Designing a minibinder against a Microbacterium DUF3263 protein

A tryptophan stands out on one helix of our target, a DUF3263 domain-containing protein from Microbacterium. It offers a binder a broad aromatic surface, with two positively charged arginines close by.

The target sequence: MSAGRCRIEIVTPEDLLAFEARWAGHSPAKGAAIRRELHIGEARYYQLLHRAASTGDGVRADPITARRVREKLQAAQEWRTRRAMPRAAASPT

The starting design, a minibinder of 84 residues: MKERERRREEKKRELRKIFKEFIELYKELDEDGELEYSLRELLEILENAFWYITDDLSDDEREEIEELYDELEELFEEIIEKRR

In silico complex, binder last:
């Protein structure tokens, strides 16, 4: 059995950011396009997009889109800190 | 004009759908032996997806969806703990 099966579905940071720039909003049609064009699920897409926006290769390829994605990441981190704080304190029972 | 209410309900539906896809991804990673590496990434991606899905909602509407997100996150963590 050859190794070719394991490597065919590599999606580059450039491809991810270019796709995000064309599909900037959220819609059901975007999910279908992700599966059709990239052959991955939406969960995997967001996983890879998050990394692409934070790497040097991704930022060089599309700095505007990468910044927009990073701004959403920063907002999520701030929201996460608030939630973790009440959860770690275990005060509301 | 029901567009705002329809959009909110669509966002909740999309969040449940993405959560199911995360469960499927988790099962695939578990079978491939990559589970421990990807669990924290899956939780971060779920949070990121929540923000992506709710980007056009008001703060009040987002807060209602946060309660659904909290329920789904707890369920995901319970599934992970049972596998250990």
């Amino acid at each position: 059995m050859s190794a070719g099966r394991c490597r065919i579905e590599i999606v580059t940071p450039e491809d991810l950011l270019a796709f995000e720039a064309r599909w900037a909003g959220h819609s059901p049609a975007k999910g279908a396009a992700i599966r059709r064009e990239l052959h991955i699920g939406e969960a995997r897409y967001y996983q890879l997009l998050h990394r692409a926006a934070s790497t040097g290769d991704g930022v060089r390829a599309d700095p505007i889109t990468a910044r927009r994605v990073r701004e959403k990441l920063q907002a999520a981190q701030e929201w996460r800190t608030r939630r973790a704080m009440p959860r770690a304190a275990a005060s509301p029972t | 004009m029901k567009e705002r209410e329809r959009r909110r309900e669509e966002k909740k539906r999309e969040l449940r759908k993405i959560f199911k896809e995360f469960i499927e991804l988790y099962k695939e990673l578990d079978e491939d032996g990559e589970l421990e590496y990807s669990l924290r990434e899956l939780l971060e991606i779920l949070e990121n997806a929540f923000w992506y899905i709710t980007d056009d909602l008001s703060d009040d509407e987002r807060e209602e969806i946060e309660e659904l997100y909290d329920e789904l996150e707890e369920l995901f963590e319970e599934i992970i703990e049972k596998r250990r």

That tryptophan is Trp79, and the binder's second and third helices both touch it. The second also reaches the target's Tyr46, Gln47 and Lys72, while the first lies along His26, Arg35 and Ala43. Each step makes one mutation in the current lead, the best design so far, and compares the two. All structures and outcomes here are computed predictions, and none has been checked by experiment.

Step 1. What happens with glutamine in place of Glu66, on the binder's third helix? Result: predicted binding is unchanged. Glutamate packs against the target's Trp79 and hydrogen-bonds to it. Glutamine, similar in shape but neutral, does both and also touches Arg83, so the contact with Trp79 seems not to need a charge. The starting design remains the current lead.

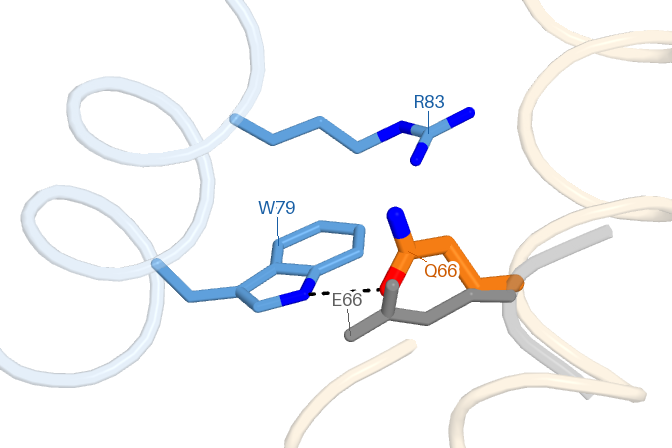
Glutamine (orange) in place of the binder's Glu66 (gray), with the target's Trp79 and Arg83 in blue. Only one of the repeated predictions is pictured each time, with dashes for its possible hydrogen bonds; the text counts only contacts that most of the models share.

Step 2. How does isoleucine in place of Leu25, on the first helix, fare? Result: predicted binding stays about the same. Leucine only grazes the target's Ala43 and Arg44, and isoleucine settles against both. The closer fit brings no clear advantage, so Leu25 stays.

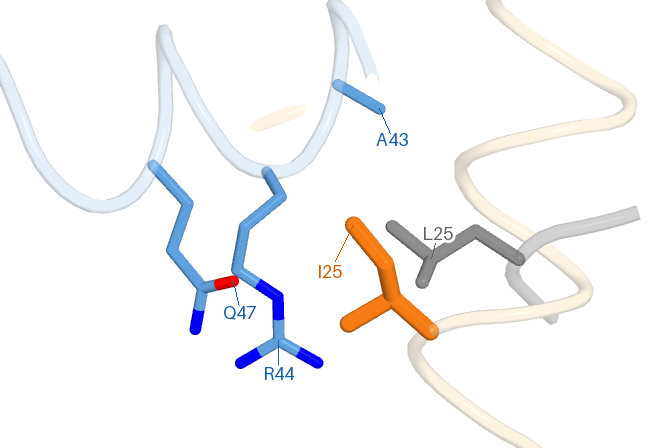
Isoleucine in place of Leu25, beside the target's Ala43, Arg44 and Gln47.

Step 3. What about proline in place of Lys11, earlier in that helix? Result: there is no real change in predicted binding. Lysine makes only glancing contact with the target's His26 and proline makes no lasting contact, while the binder's Ile18 comes to rest on the target's Ala43. Proline usually disrupts helices, but may be tolerated here because it lies at the fringe of the interface. It is not carried forward.

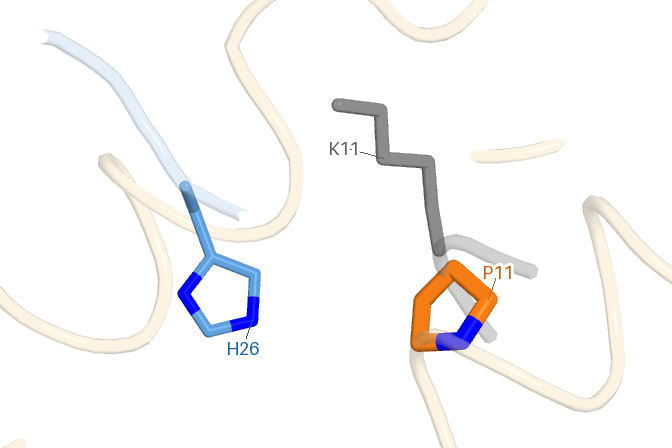
Proline in place of Lys11, shown with the target's His26.

Step 4. What does lysine in place of Leu25 do? Result: the design is predicted to bind more weakly. The binder can no longer be placed reliably on the target, so there are no new contacts to read. Since leucine and isoleucine both serve beside the target's Ala43 and Arg44, a likely problem is trading a hydrophobic side chain for a positive charge next to an arginine. The mutation is dropped.

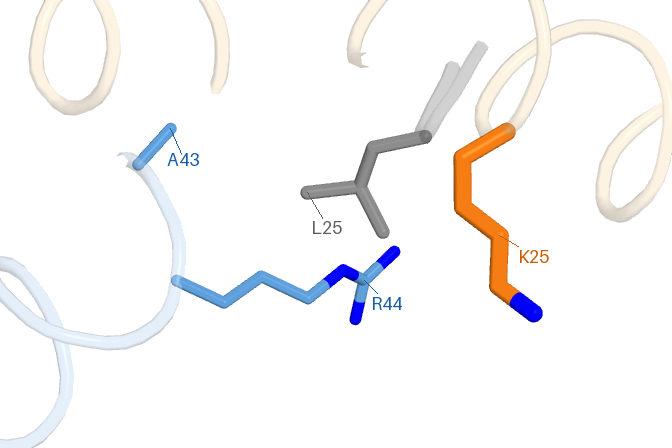
Lysine in place of Leu25, with the target's Ala43 and Arg44.

Step 5. On the second helix, what follows from isoleucine in place of Glu41? Result: predicted binding holds steady. Glutamate forms a hydrogen bond to the target's Gln47 and a salt bridge, a pairing of opposite charges, with Arg51. Isoleucine keeps neither. These links may be worth little because water competes for the same polar groups. With nothing gained, Glu41 stays.

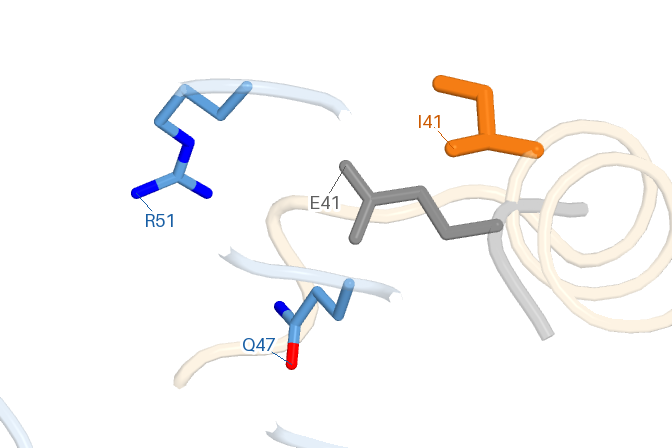
Isoleucine in place of Glu41, with the target's Gln47 and Arg51.

Step 6. How does the design respond to aspartate in place of Glu66? Result: predicted binding is improved. Shorter by one carbon, the side chain leaves the target's Trp79 to lie against Arg83 and form a salt bridge with it. Elsewhere, the binder's Asn48 gains a hydrogen bond to the target's Arg80, and its Phe50 loses contact with Trp79. Glutamine also touches Arg83, without benefit, so the charge pairing may be what helps. This design becomes the current lead.

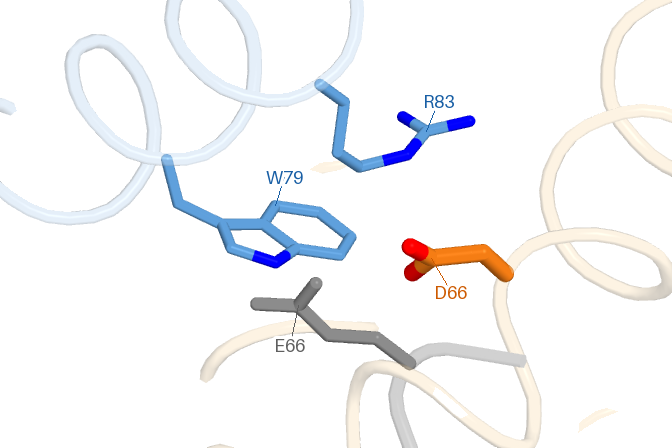
Aspartate in place of Glu66, with the target's Trp79 and Arg83.

Step 7. What is the effect of tyrosine in place of Glu73, on the third helix? Result: predicted binding is reduced. A salt bridge with the target's Arg83 gives way to packing against Arg80. The binder's Tyr37 and Asn48 also lose their hydrogen bonds to the target's Arg51 and Arg80, respectively, although its Glu41 gains a salt bridge with Arg51. An acid appears to suit this arginine-rich patch better than the ring does, and Glu73 is retained.

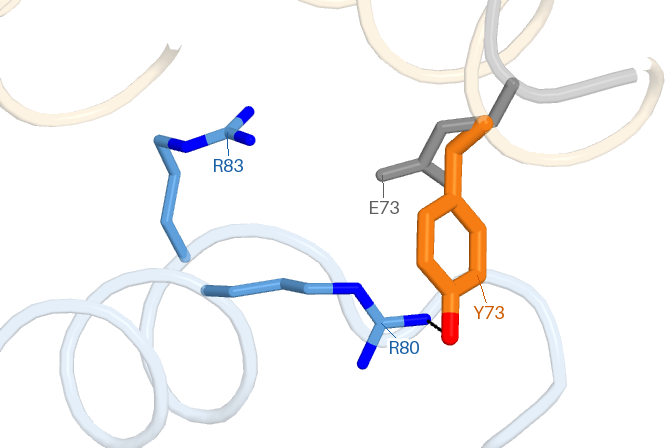
Tyrosine in place of Glu73, near the target's Arg80 and Arg83.

Step 8. What about serine in place of Asp55, in the loop after the second helix? Result: this variant is predicted to bind more weakly. Aspartate pairs with the target's Lys72, whereas the small, neutral serine finds no steady partner. The lost salt bridge is the likely cost, and a new contact between the binder's Asp66 and the target's Trp79 does not cover it. Asp55 stays.

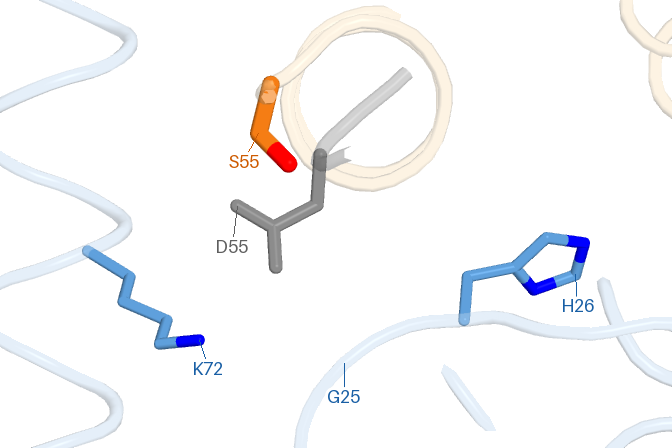
Serine in place of Asp55, with the target's Gly25, His26 and Lys72.

Step 9. Back on the first helix, how does leucine in place of Phe22 fare? Result: predicted binding is reduced. Phenylalanine rests on the target's Ala43, and with leucine no dependable bound arrangement emerges. Both are hydrophobic, so the ring's size or shape may matter, either at the interface or in holding the binder's helices together. The current lead keeps Phe22.

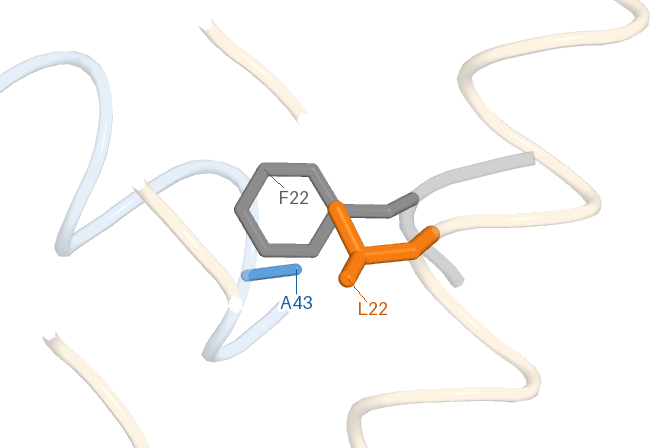
Leucine in place of Phe22, shown with the target's Ala43.

Step 10. What comes of phenylalanine in place of Tyr69, on the third helix? Result: the design is predicted to bind more tightly. Without its hydroxyl, the ring still packs against the target's Trp79 and now meets Arg83 too. The binder's Phe50 regains its contact with Trp79, while its Ile18 loses one with the target's Tyr46. A less polar ring plausibly sits more comfortably beside the tryptophan. Phe69 joins Asp66 in the current lead.

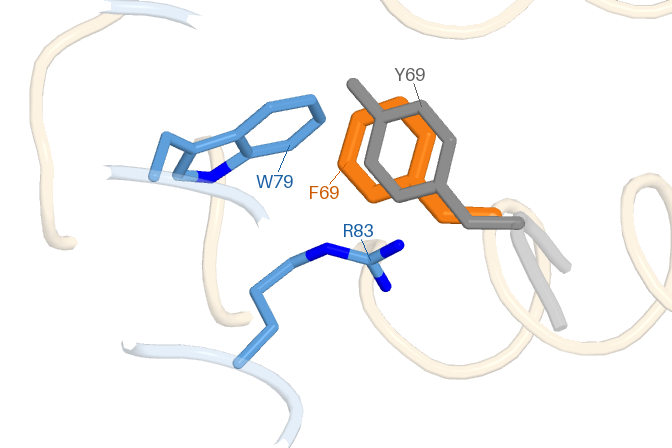
Phenylalanine in place of Tyr69, with the target's Trp79 and Arg83.

Step 11. And tryptophan in place of Phe69? Result: predicted binding is greatly reduced. The larger ring loses the target's Trp79 and only brushes Arg83. Farther off, the binder's Glu21 loses hydrogen bonds to the target backbone at Glu42 and Ala43, and its Ile45 leaves the target's His50, though its Trp51 gains contact with Lys72. Such scattered changes suggest that the extra bulk shifts the whole binder. Phe69 stays.

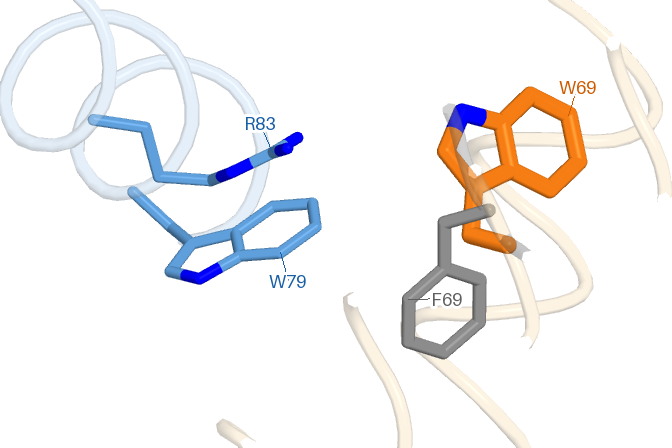
Tryptophan in place of Phe69, with the target's Trp79 and Arg83.

Step 12. What happens with tyrosine in place of Leu29, on the first helix? Result: the variant is predicted to bind more weakly. Leucine scarcely reaches the target's Arg44 and Gln47, while tyrosine hydrogen-bonds to both and lies against Gln47. Again the binder's Ile45 loses the target's His50 and its Trp51 gains Lys72. The contacts, mostly gains, do not readily explain the decline. The mutation is set aside.

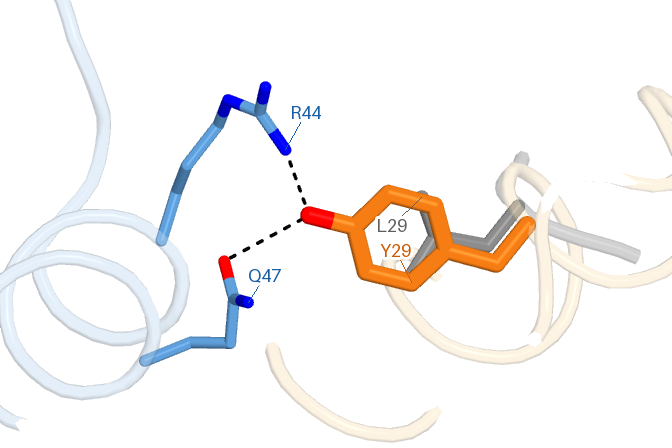
Tyrosine in place of Leu29, beside the target's Arg44 and Gln47.

Step 13. What does alanine in place of Asp56, in the loop before the third helix, do? Result: predicted binding is sharply reduced. Aspartate only skims the target's His26 and alanine has no steady contact, so little changes locally. Elsewhere, the binder's Phe50 and Phe69 both come off the target's Trp79, and Phe69 trades Arg83 for Arg80. New contacts from the binder's Trp51 to Lys72 and Asp66 to Arg83 do not compensate. Asp56 may shape the loop that positions the two helices, and it is kept.

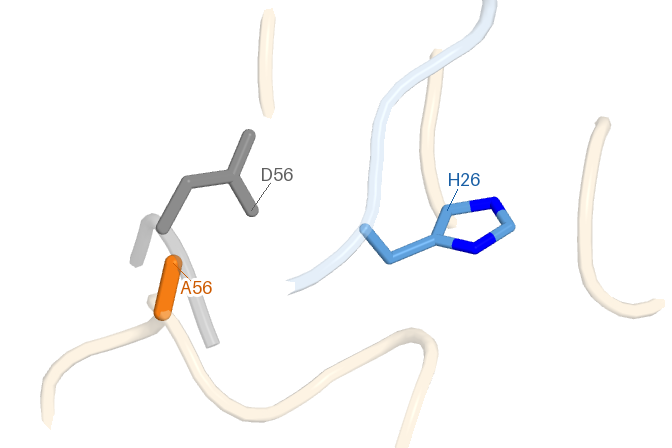
Alanine in place of Asp56, shown with the target's His26.

Step 14. How does phenylalanine in place of Asn48, on the second helix, fare? Result: the design is predicted to bind far more tightly. Asparagine touches the target's Leu73 and hydrogen-bonds to Arg80. Phenylalanine gives up that bond and nestles among Leu49, His50, Lys72, Leu73 and Ala76, apparently filling a largely hydrophobic pocket that the small amide cannot. The binder's Tyr52 also gains contact with the target's Glu20, plus hydrogen bonds to it and to the Gly25 backbone. The current lead takes on Phe48.

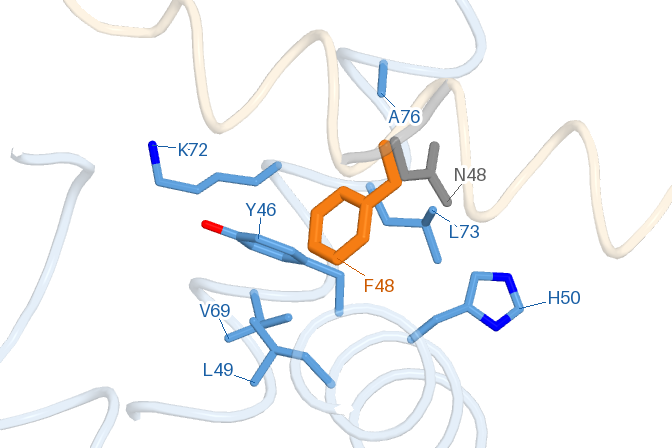
Phenylalanine in place of Asn48, with the target's Tyr46, Leu49, His50, Val69, Lys72, Leu73 and Ala76.

Step 15. What is the effect of tyrosine in place of Asp70, on the third helix? Result: predicted binding is essentially unchanged. Aspartate forms a salt bridge with the target's Arg83. Tyrosine instead lies against that arginine and hydrogen-bonds to its backbone, while the binder's Phe69 loses touch with it. The exchange looks roughly even, and Asp70 stays.

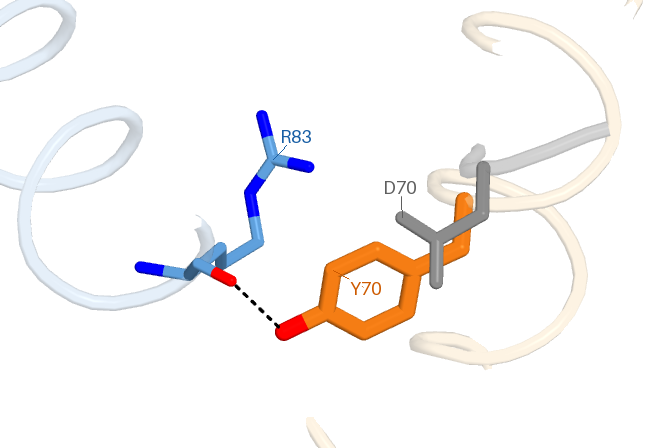
Tyrosine in place of Asp70, beside the target's Arg83.

Step 16. What follows from isoleucine in place of Glu21, on the first helix? Result: the design is predicted to bind far more weakly. Glutamate makes a salt bridge with the target's Arg35 and a hydrogen bond to the backbone of Glu42, despite that residue's like charge. With isoleucine, the binder's position on the target becomes uncertain. A branched, oily side chain probably fits poorly in such polar surroundings, and the mutation is dropped.

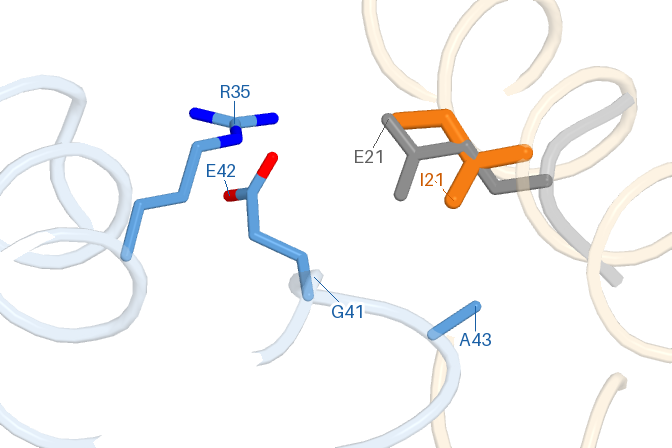
Isoleucine in place of Glu21, with the target's Arg35, Gly41, Glu42 and Ala43.

Step 17. What about aspartate in place of Glu21? Result: predicted binding is about the same. The shorter acid loses both the salt bridge with the target's Arg35 and the backbone hydrogen bond, and stays near the negative Glu42. Losing those two links therefore seems insufficient to explain the isoleucine result, and acidic or polar character may matter more. Glu21 is retained.

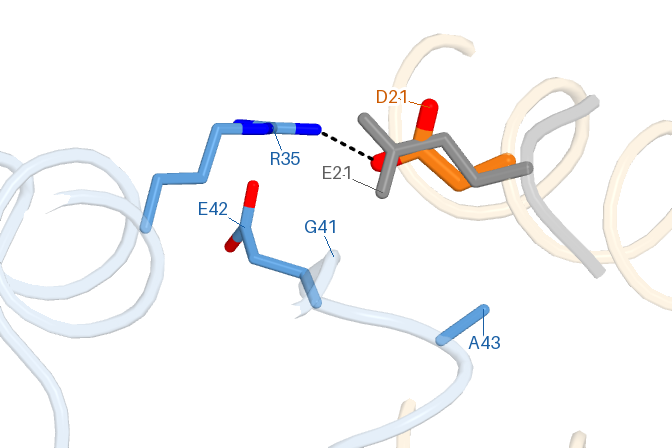
Aspartate in place of Glu21, with the target's Arg35, Gly41, Glu42 and Ala43.

The best design overall comes from step 14 and carries three mutations: aspartate in place of Glu66, phenylalanine in place of Tyr69 and phenylalanine in place of Asn48. It is predicted to bind far more tightly than the starting design, and its interface is modelled with confidence.

The final sequence: MKERERRREEKKRELRKIFKEFIELYKELDEDGELEYSLRELLEILEFAFWYITDDLSDDEREEIDELFDELEELFEEIIEKRR

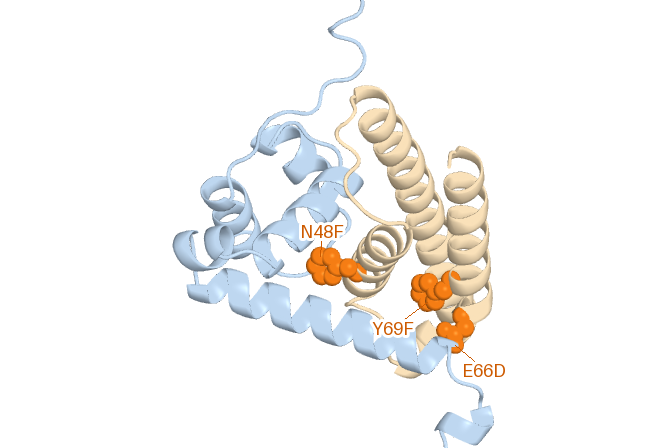
The whole final complex, with the target in pale blue, the binder in pale orange and the side chains that differ from the start as orange spheres.

So what does this target want from a binder? The predictions favor aromatic packing in two places. The largest gain comes from phenylalanine at binder position 48, lodged between the target's Leu49 and His50 on one helix and Lys72, Leu73 and Ala76 on another. Nearby, the binder's Phe50, Trp51 and Phe69 gather around the target's Trp79, with phenylalanine preferred over both tyrosine and tryptophan at 69. The binder's Tyr52 extends the interface toward the target's Glu20 and Tyr46, though no step tests it. Beside the target's Ala43, the predictions favor phenylalanine at binder position 22 and leucine or isoleucine at 25.

Around this packing, they favor acidic binder residues: Asp55 facing the target's Lys72, Glu73 facing Arg83, and either glutamate or aspartate at 21. Aspartate is also preferred at 66, although its salt bridge does not persist in the final model, and at 56, where its role may be structural. Positions 41 and 70 are more forgiving, each giving up a salt bridge at no clear predicted cost.

The changes to avoid in the binder, by these predictions, are isoleucine at 21, leucine at 22, lysine at 25, tyrosine at 29 or 73, tryptophan at 69, and the loss of Asp55 or Asp56 from the loop.